# Antibody replacements against an SCP2 domain-containing protein

Target, an SCP2 domain-containing protein from Pullulanibacillus: MLIEASKEFVDVLAKKTVFEPLYKKRNIVVALKCENEETWIAFHEGQCSILTEKPDTVDVQVAGKATSLRALMDGSERLMLLEAEGRLELNGHLQDLLALESLFLLTGKHSTLFKH

Starting antibody Fv: VH: DVQLQESGPSLVKPSQTLSLTCSVTGDSIEYMAWSWIRKFPGNRLEYMGYVFTDEITDYNPSLKSRISITRDTSKNQYYLDLNSVTTEDTATYYCANWFLDYWGQGTLVTVSA VL: DIVLTQSPATLSVTPGNSVSLSCRASQSVRGYLHWYQQKSHESPRLLIKYARKRASGIPSRFRGRGRGTRFRLSINSVETEDFGMYFCQQGKNDPYTFGGGTKLEIK

Structure prediction before any mutation:
């Protein structure tokens, strides 16, 4: 579930260079975690990729139930709403979290708050 | 620190086009969405729409035949054009970022003969 | 469009007392309800986002609650700087809409 959604996210970013300014100056690793699954997305030197091995350090963590992560990643709900409702737990700098929120809203196929 | 400032005429005649500029400093407009909101006499606020790119805009349906929101990334400015205005378009016009947490100071536009 | 109805239209309070402002939506906006303050001759200022989370720099005396169609903004121990207009705004459905406002004034 998370790995497939992460691949779609990375694919959309690779195809739409207009989103690069939200991440091109960020060198961070994002961990997405639910009950039995964890995936890692690395932003490095203007590129976005999925890590195949657990990284030594993580700059941003987003954890919660699979349903909450699905709602985030498909653009159905905003990251900050999910956190405010206690449906996701977040760790990381606010600027990185807000950029990530924008990226999911812009790439998510079910976004109701920002149209493609 | 992001700052927004509206500029344009304070008086527009009925049937003309209202044209406003929002100048943004402290961040590039190229990679985020940017909004226009207006406040009528009597404290009624209306969300007018936003621009993200030349191809990605969204307008309040009540305005969609009359409104155009555009941008010029080289000047870091975005614009409001509202066609065929009437006295009912008299309002204070605000520019604001997508998340509505940064607002310009507002500019009063009066539509009067 | 989603109609937001704010009540009361005007609320008179002596500084130091507490107040509660109401916002009702014509249909569910889930948690996508935000509160703004606007003082005379100033731009709107975001107070509460997503019904309950204070925006950066907002004093803890401002508290929001609610979900769905019924929302409240509470101000504990109102200060003189708190007088002005308060608006709710929904961000769930296009077009985004605002309530008609509540004027908080000195008693």
């Amino acid at each position: 579930m998370l790995i497939e959604a992460s691949k779609e996210f990375v694919d959309v970013l690779a195809k739409k260079t207009v989103f690069e300014p939200l991440y091109k100056k960020r060198n961070i690793v994002v961990a997405l975690k639910c009950e039995n699954e964890e995936t890692w997305i690395a932003f490095h030197e203007g590129q976005c990729s999925i890590l195949t091995e657990k990284p030594d350090t993580v700059d941003v963590q987003v954890a919660g139930k699979a349903t909450s992560l699905r709602a985030l990643m498909d653009g159905s709900e905003r990251l900050m709403l999910l956190e405010a409702e206690g449906r996701l737990e977040l760790n990381g700098h606010l600027q990185d979290l807000l950029a990530l929120e924008s990226l999911f809203l812009l790439t998510g196929k079910h976004s109701t708050l920002f149209k493609h | 620190d992001v700052q927004l400032q509206e500029s344009g005429p304070s008086l527009v005649k009925p049937s003309q086009t209202l044209s406003l500029t929002c100048s943004v400093t402290g961040d590039s407009i190229e990679y985020m969405a940017w909004s226009w909101i207006r406040k009528f006499p009597g404290n009624r606020l209306e969300y007018m729409g936003y621009v993200f790119t030349d191809e990605i805009t969204d307008y309040n349906p009540s305005l969609k035949s009359r409104i155009s929101i555009t941008r010029d990334t080289s000047k870091n400015q975005y614009y409001l054009d509202l066609n065929s205005v009437t006295t009912e378009d008299t309002a204070t016009y605000y520019c604001a970022n997508w998340f509505l947490d940064y607002w310009g100071q507002g500019t009063l536009v009066t539509v009067s003969a | 469009d989603i109609v937001l109805t704010q009540s009361p239209a005007t609320l008179s309070v002596t500084p130091g007392n507490s107040v509660s402002l109401s916002c009702r939506a014509s249909q569910s906006v889930r948690g996508y309800l935000h509160w703004y303050q606007q003082k005379s001759h100033e731009s709107p200022r975001l107070l509460i986002k997503y019904a309950r989370k204070r925006a950066s720099g907002i004093p803890s005396r401002f508290r929001g609650r609610g979900r769905g169609t019924r929302f409240r903004l509470s101000i504990n121990s109102v200060e003189t700087e708190d007088f002005g207009m308060y608006f709710c705004q929904q961000g769930k459905n296009d077009p985004y809409t605002f309530g008609g406002g509540t004027k908080l004034e000195i008693k």

The prefixes H: and L: mark the binder's heavy and light chains, and residues without a prefix belong to the target. Numbering is sequential along each chain. All structures and binding outcomes here are computed predictions, with no measurements behind them.

The site has a largely hydrophobic part, including V18, F19, P21, L105, L106, L113 and F114, and a charge-rich stretch from E77 to R87. The starting heavy chain lies mainly against the first, and the light chain against the second. Each round makes one replacement in the parent, the best design so far.

## Round 1: L:G91Q

Problem: Is L:G91Q predicted to be beneficial, detrimental or neutral?

Solution: Beneficial. L:G91, in CDR-L3, has no lasting contact with the target. Glutamine packs against R78 and hydrogen-bonds to it through both side chain and backbone. Elsewhere, H:E55 gains contact with V18, and H:I56 with F19. A neutral amide plausibly suits arginine because it accepts hydrogen bonds without charge repulsion. This variant becomes the parent.

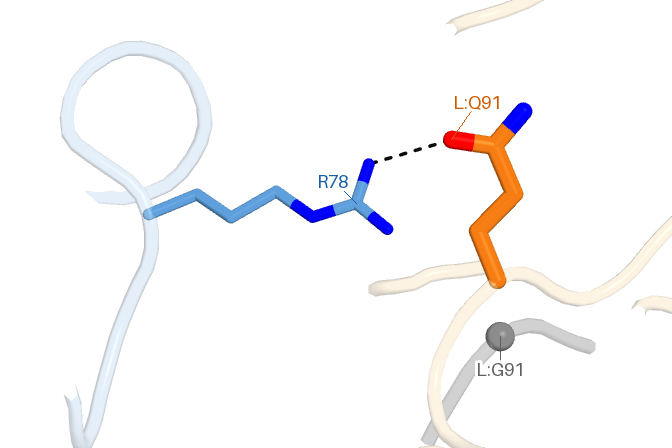
L:G91Q beside R78, with the old side chain gray, the new one orange and target residues blue, as in all the close-ups. In every panel, a dashed line is a polar contact in that particular model; the description keeps to bonds found in a majority of the models.

## Round 2: H:Y50W

Problem: Would swapping the parent for the H:Y50W variant improve predicted binding?

Solution: Yes, an improvement. Both rings pack against F114 from CDR-H2, but the broader indole may cover it better. H:Y31 gains a hydrogen bond to K25, the L:K92 backbone gains one to T112, and H:W98 trades F114 for L106. H:F99 leaves E101, and the L:Q91 backbone bond to R78 disappears, so the benefit may reflect a wider resettling. H:Y50W joins L:G91Q in the parent.

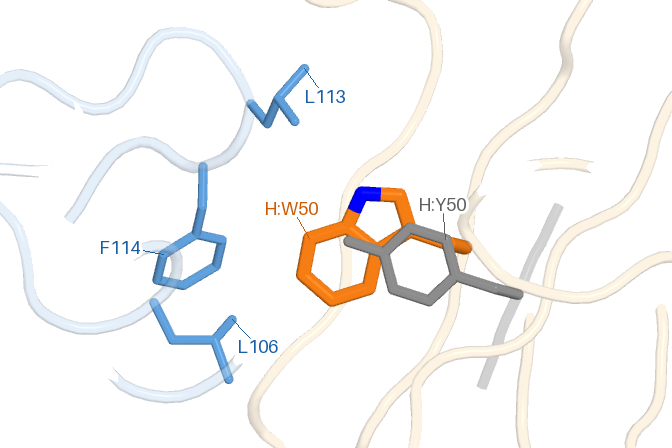
H:Y50W with L106, L113 and F114.

## Round 3: H:T53Q

Problem: Evaluate how H:T53Q is expected to perform against the parent.

Solution: It probably underperforms by a wide margin. H:T53, in CDR-H2, only grazes V18, and the glutamine variant has no reliable placement on the target. A longer polar side chain may crowd this hydrophobic edge or disturb the loop. The parent stays.

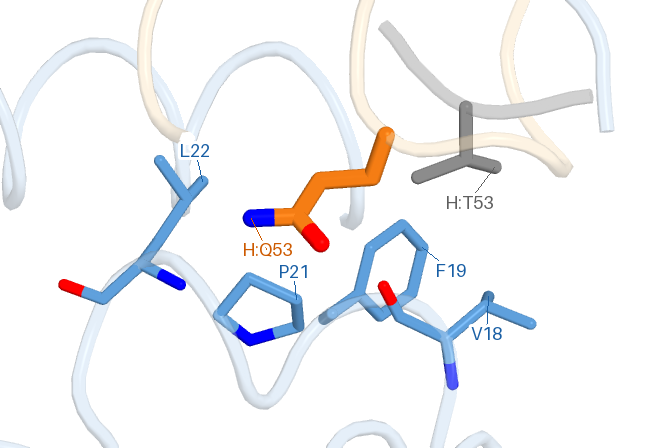
H:T53Q laid onto the earlier design's pose, with V18, F19, P21 and L22.

## Round 4: L:Y96R

Problem: Would L:Y96R hurt the binder's predicted grip?

Solution: Yes, it would weaken it greatly. L:Y96, in CDR-L3, rests against L113. With arginine, the modelled complex has no dependable arrangement. A flexible, charged chain is presumably a poor substitute for a ring beside leucine, and tyrosine stays.

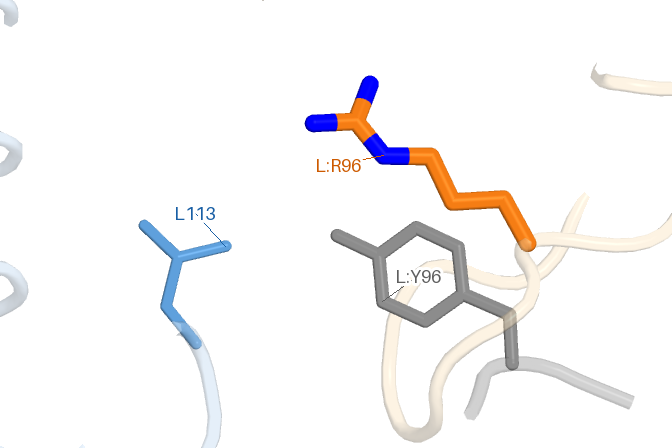
L:Y96R beside L113.

## Round 5: L:G31E

Problem: How would modelled binding shift if the binder took on L:G31E?

Solution: It would likely weaken sharply. L:G31, in CDR-L1, just brushes L81 and E85, and the variant cannot be placed with any certainty. Glutamate may be too bulky for the gap and may repel E85. Glycine is kept.

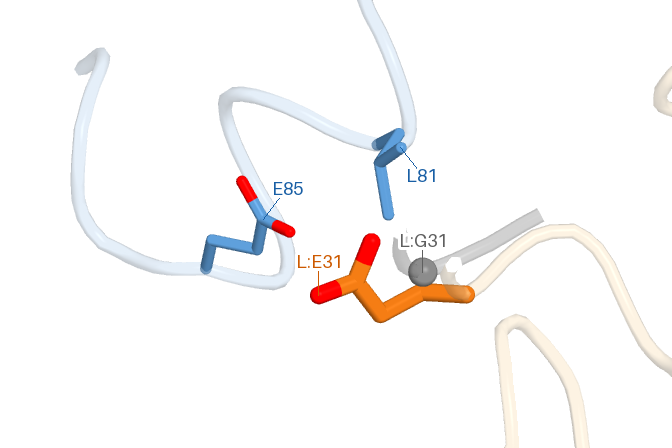
L:G31E with L81 and E85.

## Round 6: L:Y32H

Problem: With L:Y32H, would the binder be expected to hold on more firmly?

Solution: No, far less firmly. L:Y32, in CDR-L1, packs against E77, R78 and L81 and hydrogen-bonds to E77 and the R78 backbone. Histidine keeps the E77 bond and the packing on R78 and L81, but loses the backbone bond and the E77 packing. New contacts from L:R30 to E77 and L:N93 to T112 do not compensate. The shorter side chain probably cannot span both hydrogen-bond partners, and the parent stands.

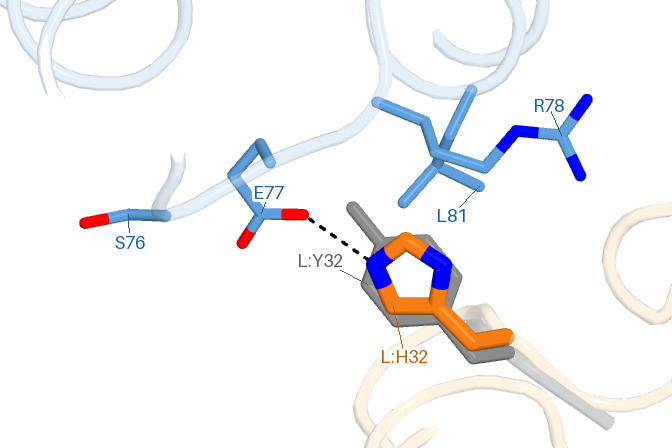
L:Y32H with S76, E77, R78 and L81.

## Round 7: H:W98Y

Problem: Choose one label for the predicted effect of H:W98Y: beneficial, detrimental or neutral.

Solution: Detrimental. H:W98, in CDR-H3, covers S102, L105 and L106, whereas tyrosine lies against L113 instead. L:K53 gains contact with A84, but H:Y31 loses its bond to K25, H:I56 leaves F19 and H:F99 leaves L105. The larger indole seems to fit this helical surface better and help seat its neighbors. Tryptophan remains.

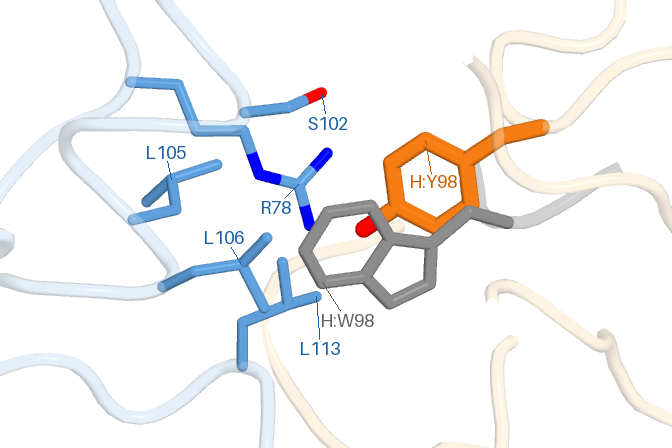
H:W98Y with R78, S102, L105, L106 and L113.

## Round 8: L:D94N

Problem: Would moving from the parent to the L:D94N variant improve modelled binding?

Solution: No, it is a lateral change. L:D94, in CDR-L3, touches L113, while asparagine makes no persistent contact. H:W50 and H:W98 both pick up L113, and H:W98 also reaches R78. In exchange, H:W98 leaves S102 and L106, and H:F99 leaves R78. These shifts may roughly cancel, and the charge appears dispensable. The replacement is not carried forward.

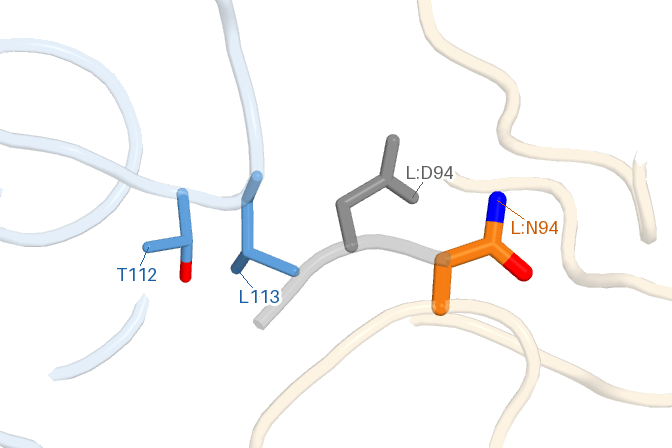
L:D94N with T112 and L113.

## Round 9: H:I56R

Problem: Evaluate the predicted binding of the H:I56R variant relative to the parent.

Solution: It probably falls far short. H:I56, in CDR-H2, nestles against V18, F19 and F114, while the arginine variant finds no trustworthy binding position. These nonpolar side chains offer a positive charge no counter-charge, which likely explains the setback. Isoleucine stays.

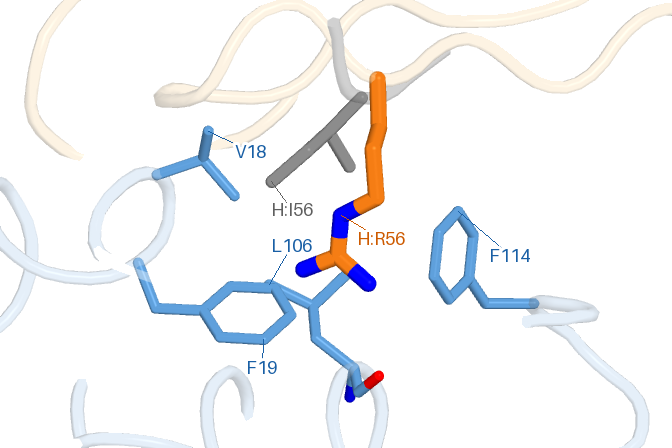
H:I56R laid onto the earlier design's pose, with V18, F19, L106 and F114.

## Round 10: L:Y96H

Problem: Is L:Y96H expected to hurt the binder's grip?

Solution: Yes, severely. Tyrosine leans on L113, but with histidine the binder's position is uncertain. A ring alone is apparently insufficient, perhaps because this one is smaller and more polar. The parent is unchanged.

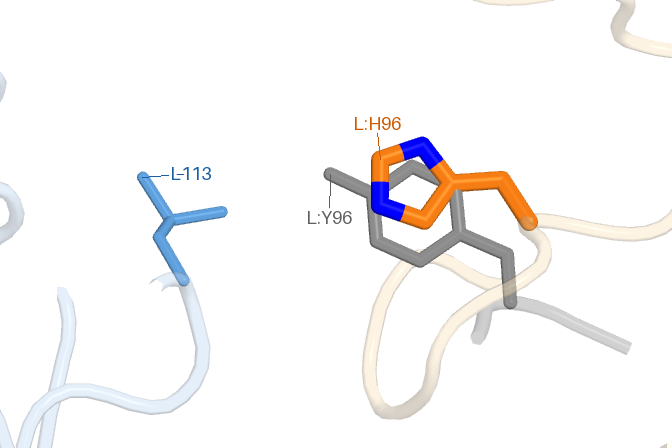
L:Y96H beside L113.

## Round 11: L:Y32F

Problem: How would L:Y32F shift predicted binding?

Solution: It would likely weaken greatly. Phenylalanine removes only the hydroxyl, yet no convincing complex emerges. This suggests that the hydrogen bonds to E77 and the R78 backbone are central to the role of L:Y32, which is retained.

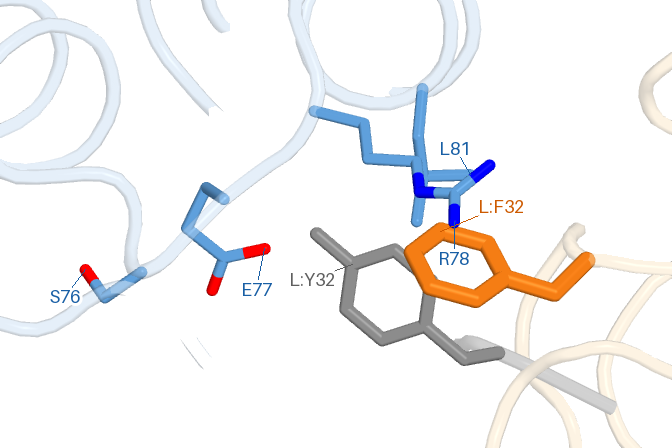
L:Y32F with S76, E77, R78 and L81.

## Round 12: L:Y32W

Problem: If the binder carried L:Y32W, would its modelled hold be firmer?

Solution: No, much looser. The variant has no well-defined placement. Tryptophan can donate a hydrogen bond, but from a different point on a bulkier ring, so it probably cannot reproduce tyrosine's fit against E77 and R78. The parent stays.

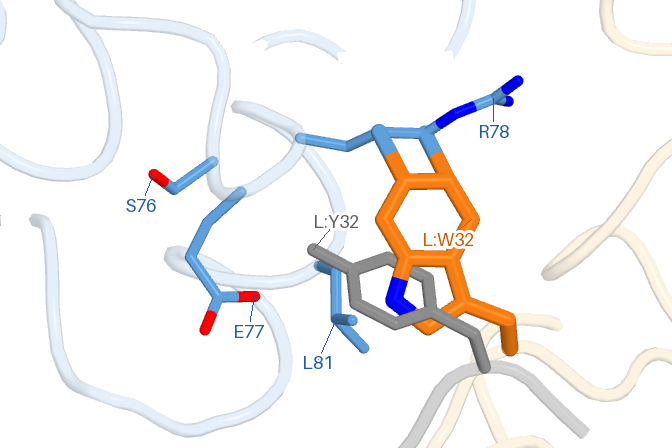
L:Y32W with S76, E77, R78 and L81.

## Round 13: L:Y96L

Problem: Which label fits the prediction for L:Y96L: beneficial, detrimental or neutral?

Solution: Detrimental, and strongly so. Leucine loses the L113 contact and finds no stable substitute. H:F99 gains L98 and L:K53 gains A84, but the salt bridge from H:E30 to K24 breaks, H:W98 leaves L106 and H:F99 leaves R78. Taken with arginine and histidine, this suggests that tyrosine's particular size and shape matter, possibly for supporting nearby loops. L:Y96 is kept.

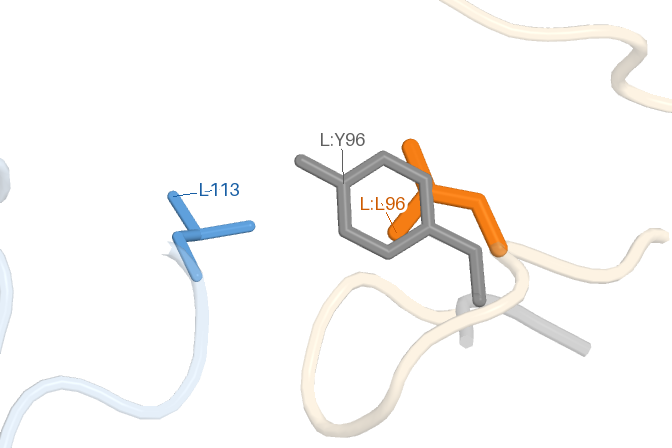
L:Y96L beside L113.

## Round 14: H:F99K

Problem: Would exchanging the parent for the H:F99K variant improve expected binding?

Solution: No, it is a major setback. H:F99, in CDR-H3, packs against R78 and L105, and the lysine variant cannot be positioned reliably. An aromatic ring suits both arginine and leucine, whereas lysine probably repels the first and covers the second poorly. Phenylalanine remains.

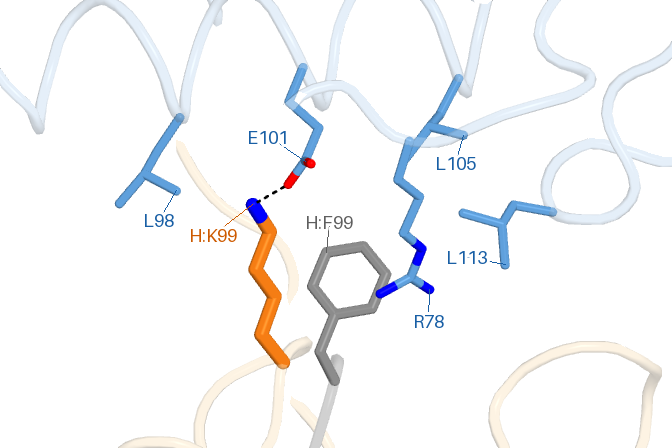
H:F99K with R78, L98, E101, L105 and L113.

## Round 15: L:Y50K

Problem: Evaluate how L:Y50K compares with the parent in the predictions.

Solution: It probably does far worse. L:Y50, in CDR-L2, spreads across R78, M80, L81 and A84. With lysine, the binding arrangement is unresolved. Losing a broad packing surface while adding positive charge near R78 is a plausible cause. The parent stands.

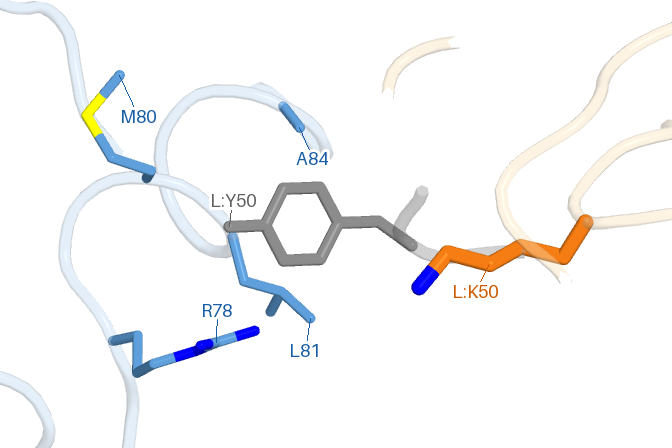
L:Y50K laid onto the earlier design's pose, with R78, M80, L81 and A84.

## Round 16: L:Y32R

Problem: Would the L:Y32R variant damage the computed grip?

Solution: Yes, badly. Arginine could in principle pair with E77, but it would also neighbor R78, and no credible placement results. All the replacements tried here point to a need for tyrosine's ring and precisely placed hydroxyl together. L:Y32 stays.

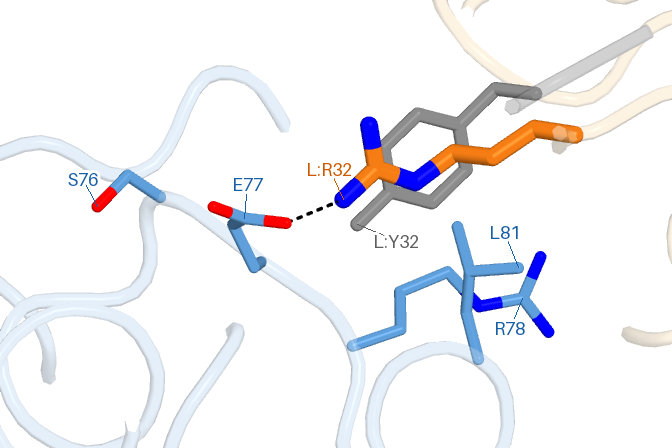
L:Y32R with S76, E77, R78 and L81.

## Round 17: L:K92N

Problem: How would predicted binding shift if the binder took on L:K92N?

Solution: It would probably strengthen. Lysine and asparagine at this CDR-L3 position make the same backbone hydrogen bond to T112, so the contacts do not explain the gain. Shedding a flexible, positive side chain might help, but that is conjecture. This variant becomes the parent.

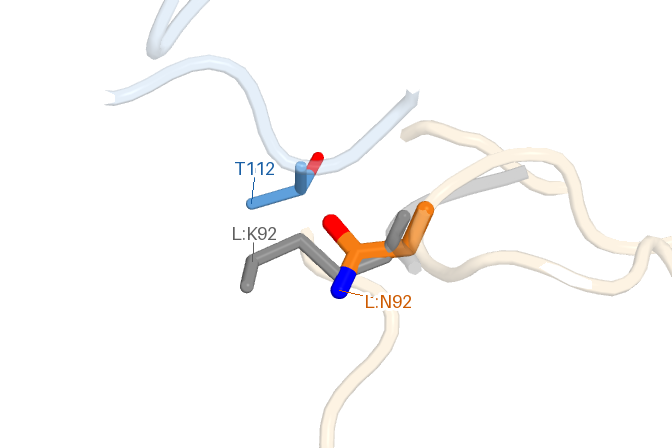
L:K92N beside T112.

## The final design

The best design combines L:G91Q + H:Y50W + L:K92N. It is predicted to bind far better than the start, with moderate confidence in the modelled interface.

Final sequence: VH: DVQLQESGPSLVKPSQTLSLTCSVTGDSIEYMAWSWIRKFPGNRLEYMGWVFTDEITDYNPSLKSRISITRDTSKNQYYLDLNSVTTEDTATYYCANWFLDYWGQGTLVTVSA VL: DIVLTQSPATLSVTPGNSVSLSCRASQSVRGYLHWYQQKSHESPRLLIKYARKRASGIPSRFRGRGRGTRFRLSINSVETEDFGMYFCQQQNNDPYTFGGGTKLEIK

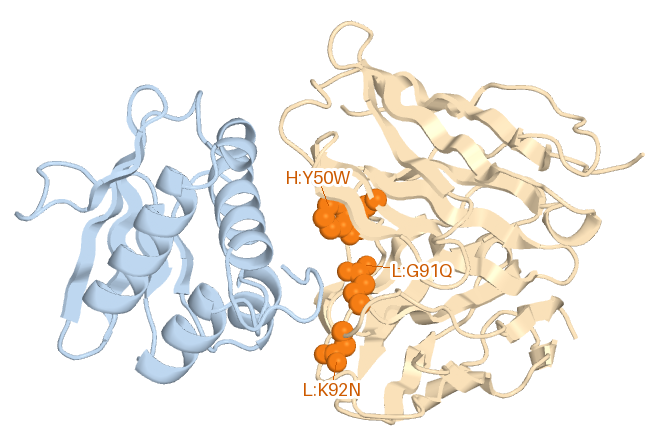
The whole final complex, with the target pale blue, the binder pale orange and side chains that differ from the start as orange spheres.

## What this target wants

On the hydrophobic surface, the predictions favor large aromatic or branched nonpolar side chains: H:W50 against F114, H:I56 against V18, F19 and F114, and H:W98 against S102, L105 and L106. H:F99 links L105 and L113 to R78.

Around R78, they favor neutral rings and hydrogen-bond partners. L:Y32 bonds to E77 and the R78 backbone, L:Y50 covers R78, M80, L81 and A84, and L:Q91 bonds to R78. Asparagine is preferred over lysine at L:92. Tyrosine is preferred at L:96, although its L113 contact is not evident in the final model.

Salt bridges join H:E30 to K24, L:R30 to E77, L:K53 to E83 and L:R67 to E85, but no round tests them directly.

The predictions argue against putting positive charges in place of packing residues, shrinking H:W98, altering L:Y32 even conservatively, or introducing longer polar side chains at H:T53 and L:G31.